# Mutating a minibinder against a DUF3887 domain protein

A surface that mixes positive charge with hydrophobic side chains poses a double problem. A binder must cover the nonpolar parts while leaving lysine and arginine either a polar partner or access to water. The DUF3887 domain-containing protein from an Ignavibacteria bacterium presented such a site, where a helix lay beside a set of strands. All structures and effects described here came from computation, not experiment.

Target sequence: MNKFLLVIIVFSVSIFAQSNDERLTESIENLFAVSKQRDYTKVCDLIAYTGSDETRYLSAKLNAKNNYELQQAERIAKKIKAYVDISDSYEITSTDMVKEEDKEFLHAKIEFKSGKQILEVVFKFVEINEVLLLVEID

Starting minibinder, 88 residues: MGLEDLTPEEIQKLKKEAFVYADMLIKEGMSPEELKTEKGIRAFIFKVLGNPEFSPKMPTSDQKYDFMMVILNLLDDPEYKKFLEERE

A model of the two together, with the target as the first chain:
């Protein structure tokens, strides 16, 4: 009984301790897919709120029923689609944890490629409810 | 954001800047004939946005996106076609 319970706890902890790379890859793939589809309502689900409502700031996703937030999602999706459309492929080449003012951010360096040419673009994420949501593209 | 969100004056300013970069790329060995193609325009964008001297001129991702859109629309621009013909 104690060994079986210990195995369950270890397994549960391992499942919940999904690596930052795995969560980041999932967030980027989802964000890119819905951006290419121009599904801006779903894009809102993958972007962190950064407006003036302090209760939502870096603590909630965008609300697709708010026209300003839907427009923000559209602008972000259009930028992502443009990088994808000019490229043959993209690759996440590194990730870094960055602290700013009591918040931890995960920076993903993405290389967009066309032939031998490369563009490096940084995507900044924050964790909200165990999901990595986009904060900005730099 | 994008061309639909820019005034004609803003587009013309970005287009003039794009012509400066196109001229530089030609001087560095990229052919005007190459710059008339979709593949050449993609290379144009990659070379400009990948240039570390470019970033301070357009430091935000929105500015980079607007510039990218201006370059992508050059293939349909008669002024750009004339610009390239003058350098053949």
């Amino acid at each position: 009984m104690n060994k079986f319970l210990l195995v369950i706890i270890v397994f549960s902890v391992s499942i919940f301790a999904q690596s930052n790379d795995e969560r980041l890859t999932e967030s980027i793939e989802n964000l890119f897919a819905v951006s290419k589809q121009r599904d801006y309502t779903k894009v809102c689900d993958l972007i962190a709120y950064t407006g003036s409502d302090e209760t939502r700031y870096l603590s909630a996703k965008l609300n697709a029923k708010n026209n300003y937030e839907l427009q923000q999602a559209e602008r972000i999706a259009k930028k992502i689609k443009a990088y994808v459309d000019i490229s043959d492929s993209y690759e996440i080449t590194s990730t870094d944890m960055v602290k700013e003012e009591d918040k931890e951010f995960l920076h993903a360096k993405i290389e967009f490629k066309s032939g031998k040419q490369i563009l490096e673009v940084v995507f900044k994420f924050v964790e909200i409810n165990e999901v990595l949501l986009l904060v900005e593209i730099d | 954001m994008g061309l639909e969100d820019l005034t004609p004056e803003e587009i013309q300013k970005l287009k003039k800047e794009a012509f400066v970069y196109a001229d530089m790329l030609i001087k560095e060995g990229m052919s005007p004939e190459e710059l008339k193609t979709e593949k050449g325009i993609r290379a144009f964008i990659f070379k400009v946005l990948g240039n570390p001297e470019f970033s301070p001129k357009m430091p935000t991702s929105d500015q980079k996106y607007d510039f990218m859109m201006v370059i992508l629309n050059l293939l349909d621009d008669p002024e750009y076609k004339k610009f390239l013909e003058e350098r053949e």

In the starting model, binder helix 3 placed R42 and I45 against target I86, L49 against target L119, and F46 between the target's helix and strands. From binder helix 5, S61, D62 and Y65 gathered around target K79, while M68 covered target A82 and Y83, and L72 met target I86. Near the binder's N terminus, M1 touched target R75 and E4 formed a salt bridge with target K78. This design was the first lead.

## K64R and M68R

With K64R and M68R together, predicted binding dropped. Both sat in binder helix 5. K64 had grazed target Y83, whereas R64 grazed target D138. M68 had covered target A82 and Y83, but R68 kept only Y83. Although binder S61 gained packing against target K79, a charge on this nonpolar patch may have been costly. Neither mutation was isolated, and the lead was kept.

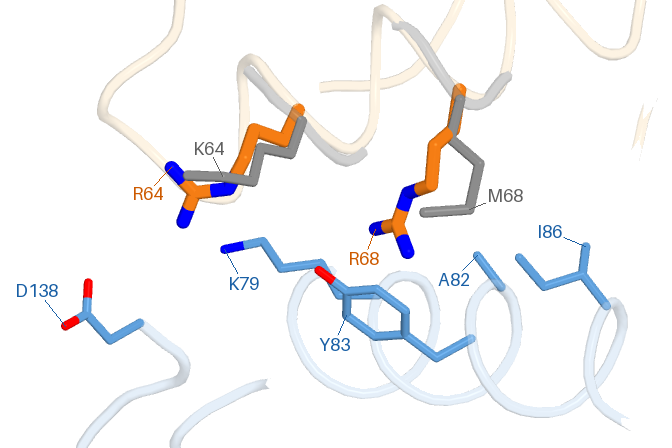
K64R and M68R near target K79, A82, Y83, I86 and D138, with old side chains in gray, new ones in orange and target residues in blue. Here and below, any dashes link polar atoms that lie close in one sampled model; the discussion ignores those that don't recur across predictions.

## S55T

The short version for S55T: no predicted change in binding. Threonine kept the hydroxyl and added a methyl group in binder helix 4, but neither side chain made a stable contact with the target. The mutation was not carried forward.

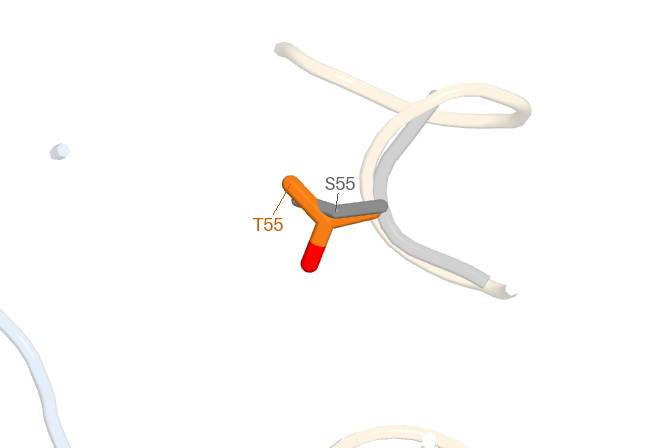
S55T, with no target residue close enough to be drawn.

## K39E

When K39E was introduced into the current lead, predicted binding improved. Neither residue at this helix 3 position consistently touched the target, so contacts did not explain the gain. Reversing the charge may have suited the lysine-rich site from a distance. K39E became part of the lead.

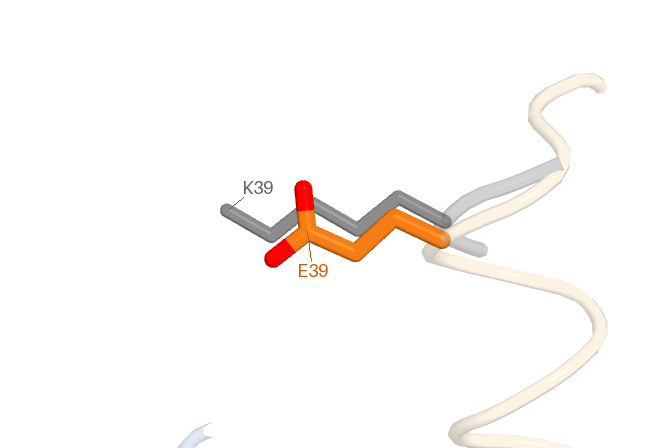
K39E, with no target residue near enough to appear.

## F46M and D62A

The model suggested that F46M with D62A left affinity far lower than before. Binder F46 had nestled among target I86, S87, F112, K113, S114, Q117, I118 and L119, and binder D62 had formed a salt bridge with target K79. The mutant gave up both an aromatic ring and a complementary charge, and it could not be placed reliably on the target. Either loss could have been responsible, and both mutations were discarded.

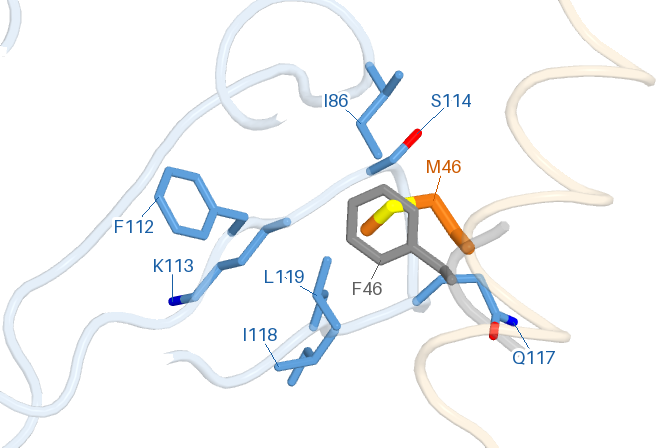
F46M beside target I86, F112, K113, S114, Q117, I118 and L119.

## M24K

M24K was tried next, and binding rose, per the model. This helix 1 position had no lasting target contact as methionine or lysine. Binder M1 gained packing against target K78, but the link to the mutation was unclear. Because M24K added positive charge, a more negative binder was evidently not the only route to a predicted gain. It joined K39E in the lead.

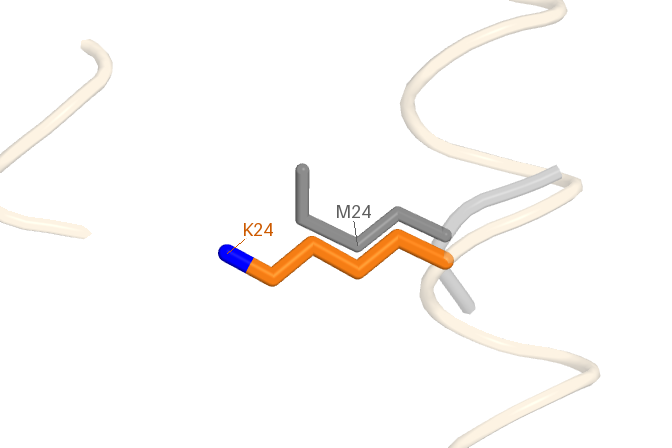
M24K, with no target residue within drawing range.

## F46N

For F46N, the verdict was much weaker predicted binding. A smaller, polar amide replaced the ring that had spanned the target's helix and strands, and no dependable bound arrangement emerged. This mutation stood alone, so it pointed directly to position 46, probably because asparagine could not cover target I86, F112 and L119 as phenylalanine had. The lead kept F46.

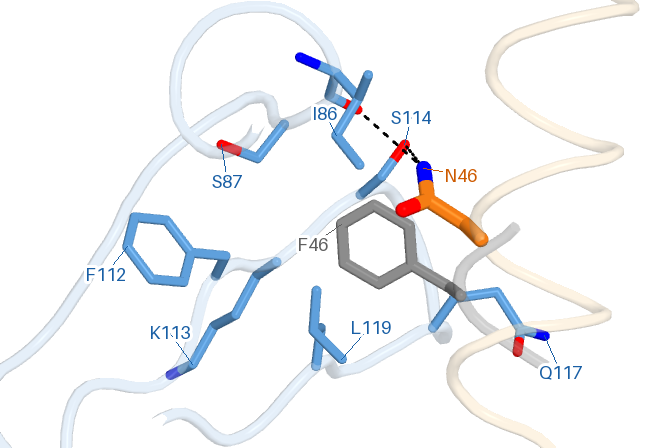
F46N beside target I86, S87, F112, K113, S114, Q117 and L119.

## S61Y

When S61Y entered the current lead, predicted binding declined sharply. Binder S61 had hydrogen-bonded to target K79 and the backbone of target I137, packing against both residues. Y61 held no stable contact, and binder M1 also lost target R75, K78 and K79. The large ring probably did not fit the serine's space and shifted the binder. S61 stayed.

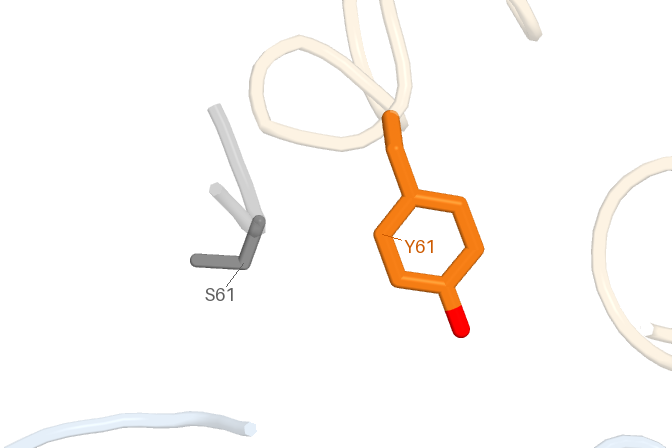
S61Y, with the old binder laid onto the new pose and no target residue close enough to be drawn.

## S55T with K39E and M24K present

The model suggested that S55T, now on a lead carrying K39E and M24K, left affinity about where it was. Position 55 again stayed clear of the target, leaving the extra methyl group nothing there to pack against. Serine was retained.

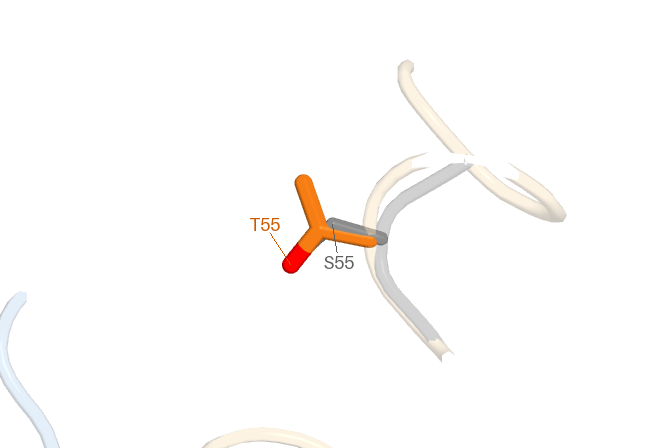
S55T in this background, with no target residue near enough to show.

## S31K and T60D

S31K and T60D were tried together, and modelled binding fell steeply. Both lay in binder loops and had no regular target contact before or after. Elsewhere, binder S61 gained packing against target D138 and lost it against target K79, while binder A43 lost its light touch on target Q117. These shifts did not clearly explain so large a drop. An aspartate next to S61 may have disturbed the start of helix 5, but its effect could not be separated from that of S31K. Neither was kept.

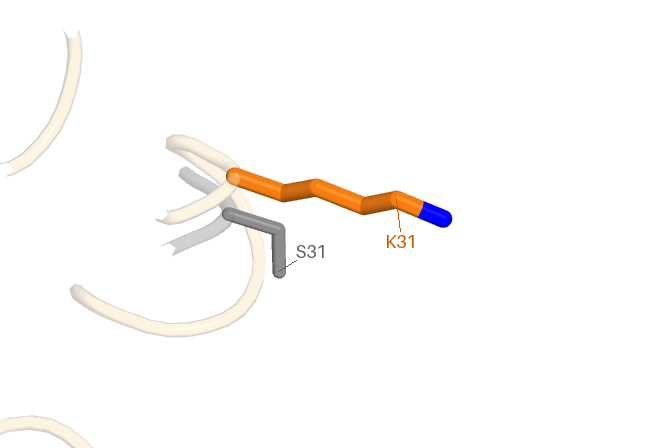
S31K, with no target residue close enough to be drawn.

## L49Y and P56A

In short, L49Y with P56A was predicted to give better binding. In binder helix 3, Y49 packed against target L119 as the leucine had, perhaps offering it a broader face. Position 56, in helix 4, made no sustained target contact either way, though replacing proline can ease strain in a helix. Binder A43 lost its light contact with target Q117. The gain could not be assigned to either mutation, and both entered the lead.

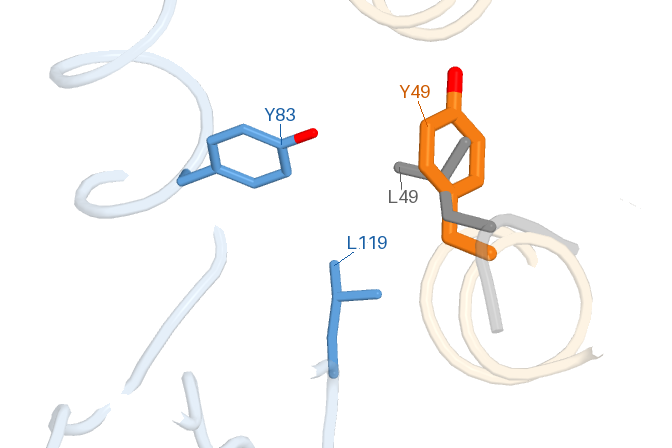
L49Y near target Y83 and L119.

## S61L

When S61L was introduced, predicted binding declined substantially. Leucine still packed against target K79 and I137 but could make neither of the serine's hydrogen bonds, and binder M1 lost target K79. Together with S61Y, this suggested that the position needed a small side chain with a well-placed hydroxyl. The lead was unchanged.

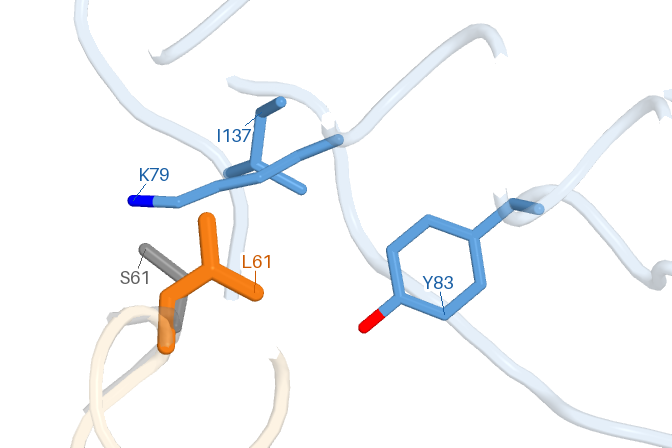
S61L beside target K79, Y83 and I137.

## K64N

The model suggested that K64N left affinity far below that of the current lead. Binder K64 had only brushed target Y83, yet the mutant had no reliable placement on the target. So slight a contact did not explain the result. Asparagine is less favorable in helices than lysine and may have unsettled helix 5, or the lost charge may have mattered. K64 was retained.

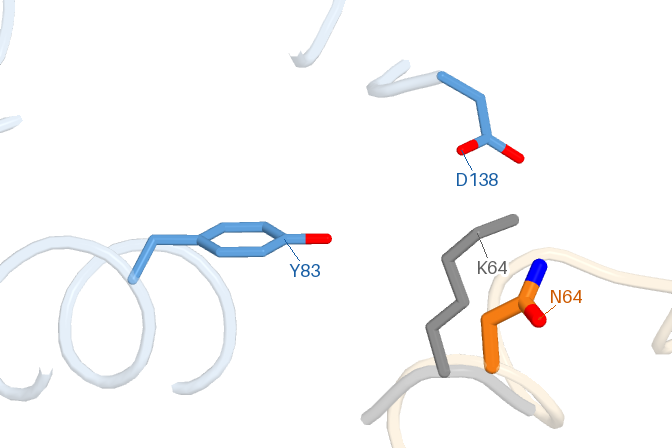
K64N near target Y83 and D138.

## Y65H

Y65H was tried, and binding dropped sharply, per the model. Binder Y65 had lain across target K78, K79 and A82. Histidine kept both lysines but lost A82. The long carbon stems of lysines can cradle an aromatic ring, and the smaller, more polar imidazole probably covered this stretch less well. The mutation was set aside.

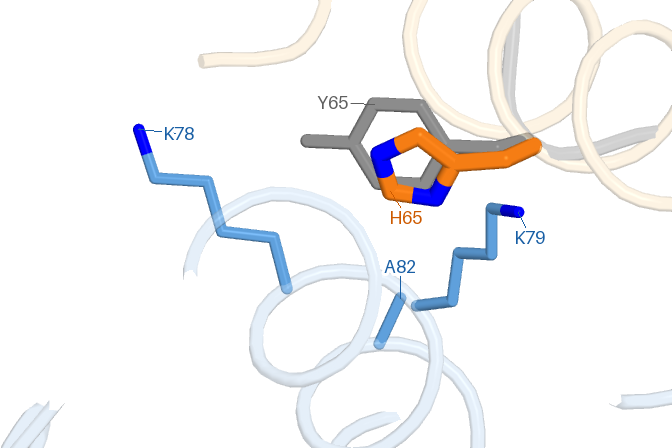
Y65H against target K78, K79 and A82.

## Y65M

The summary for Y65M: far weaker predicted binding. Methionine reached target K79 and A82 but not K78. Binder S61 also lost packing against target I137, and binder M68 against target A82. Each replacement for Y65 had thus covered only part of its patch, suggesting that the breadth of tyrosine mattered. Y65 remained in the lead.

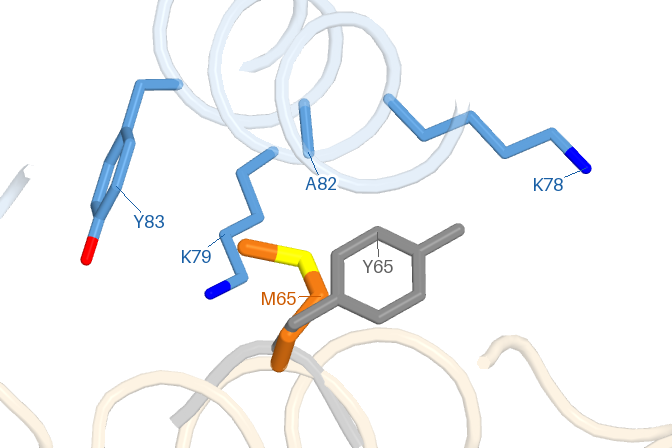
Y65M near target K78, K79, A82 and Y83.

## A43V and F46L

When A43V and F46L were introduced into helix 3, predicted binding declined steeply. Binder A43 had hardly touched target Q117, while F46 had made extensive contacts around target I86, F112 and L119. The mutant yielded no trustworthy complex. Leucine preserved hydrophobicity without the flat ring, so the result fitted a need for phenylalanine's shape, although the branched valine could also have contributed. Both were dropped.

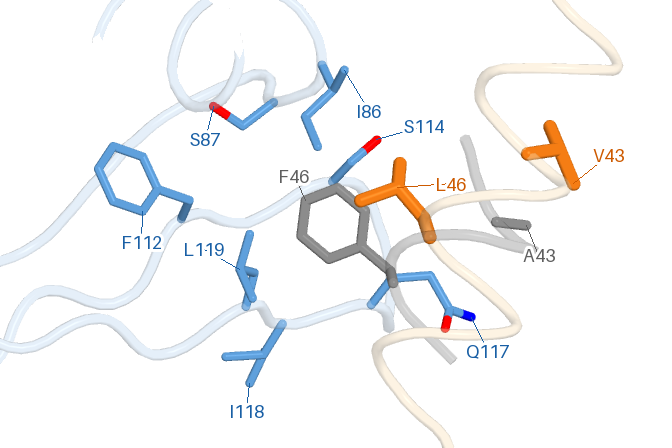
A43V and F46L near target I86, S87, F112, S114, Q117, I118 and L119.

## A43M and M68F

The model suggested that A43M with M68F left affinity much lower than before. In the current lead, binder M68 rested on target A82, Y83 and I86, and binder A43 lay at the edge of target Q117. With both side chains enlarged, the binder's position became uncertain. Crowding at either site was plausible, and the lead kept its original residues at both.

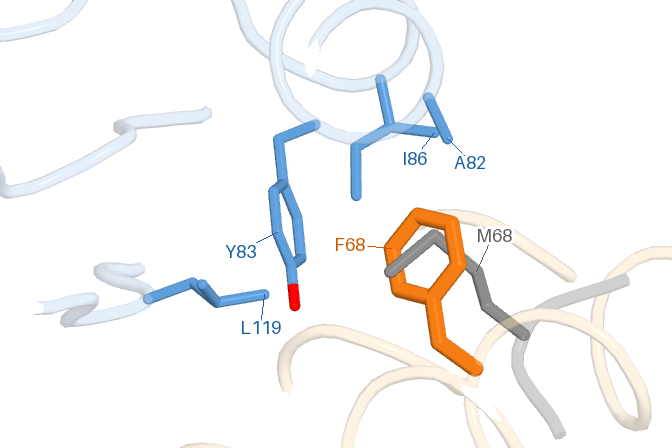
M68F beside target A82, Y83, I86 and L119.

## Y49F and D62S

Y49F and D62S were tried as a pair, and modelled binding dropped heavily. Binder F49 still packed against target L119. Binder S62 hydrogen-bonded to target K79 in place of the salt bridge, and binder M1 lost target R75 and K79. The missing negative charge was a plausible cause, consistent with the earlier mutant containing D62A, but the loss of tyrosine's hydroxyl could not be excluded. Neither mutation was adopted.

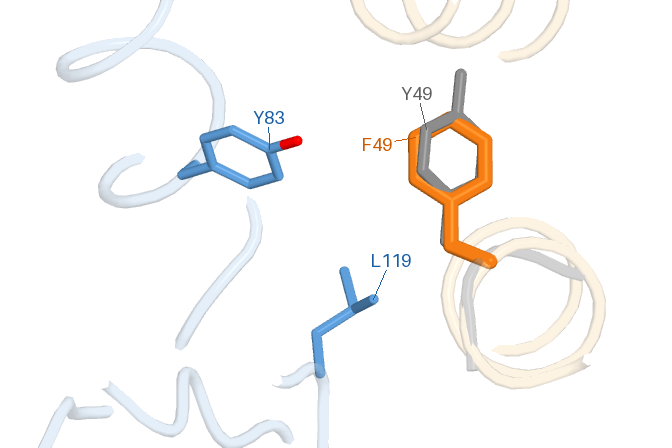
Y49F near target Y83 and L119.

## The resulting design

The best design carried M24K, K39E, L49Y and P56A. It was predicted to bind far better than the starting design, with a confidently modelled interface. Of its mutations, only L49Y touched the target directly.

Final sequence: MGLEDLTPEEIQKLKKEAFVYADKLIKEGMSPEELKTEEGIRAFIFKVYGNPEFSAKMPTSDQKYDFMMVILNLLDDPEYKKFLEERE

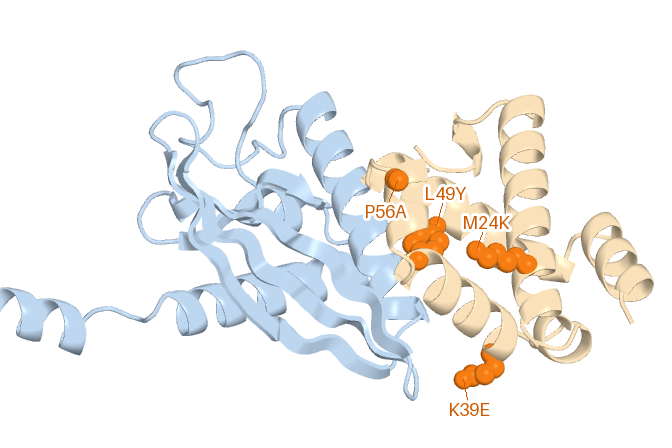
The final complex, with the target in pale blue, the binder in pale orange and the side chains that differ from the start as orange spheres.

## What this target wants from a binder

The predictions favored a phenylalanine at binder position 46, between target I86 and the strand residues around F112 and L119. They also favored a broad tyrosine at 65 across target K78, K79 and A82, and a small serine at 61 hydrogen-bonding to target K79 and the I137 backbone. Lysine was preferred to asparagine at 64 despite its slight contact.

Evidence from paired mutations was less direct. It supported an acidic residue at binder position 62 facing target K79, a flexible nonpolar methionine at 68, a small alanine at 43, and tyrosine at 49 alongside alanine at 56. Binder M1, E4, R42, I45 and L72 also contacted the target but were never varied.

The changes to avoid, according to the predictions, were those that removed the ring at 46, narrowed the side chain at 65, added bulk at 61 or, more tentatively, took the charge from 62. Positions away from the contact surface offered predicted gains, as with K24 and E39, but the S31K and T60D pair showed that changes there could also be costly.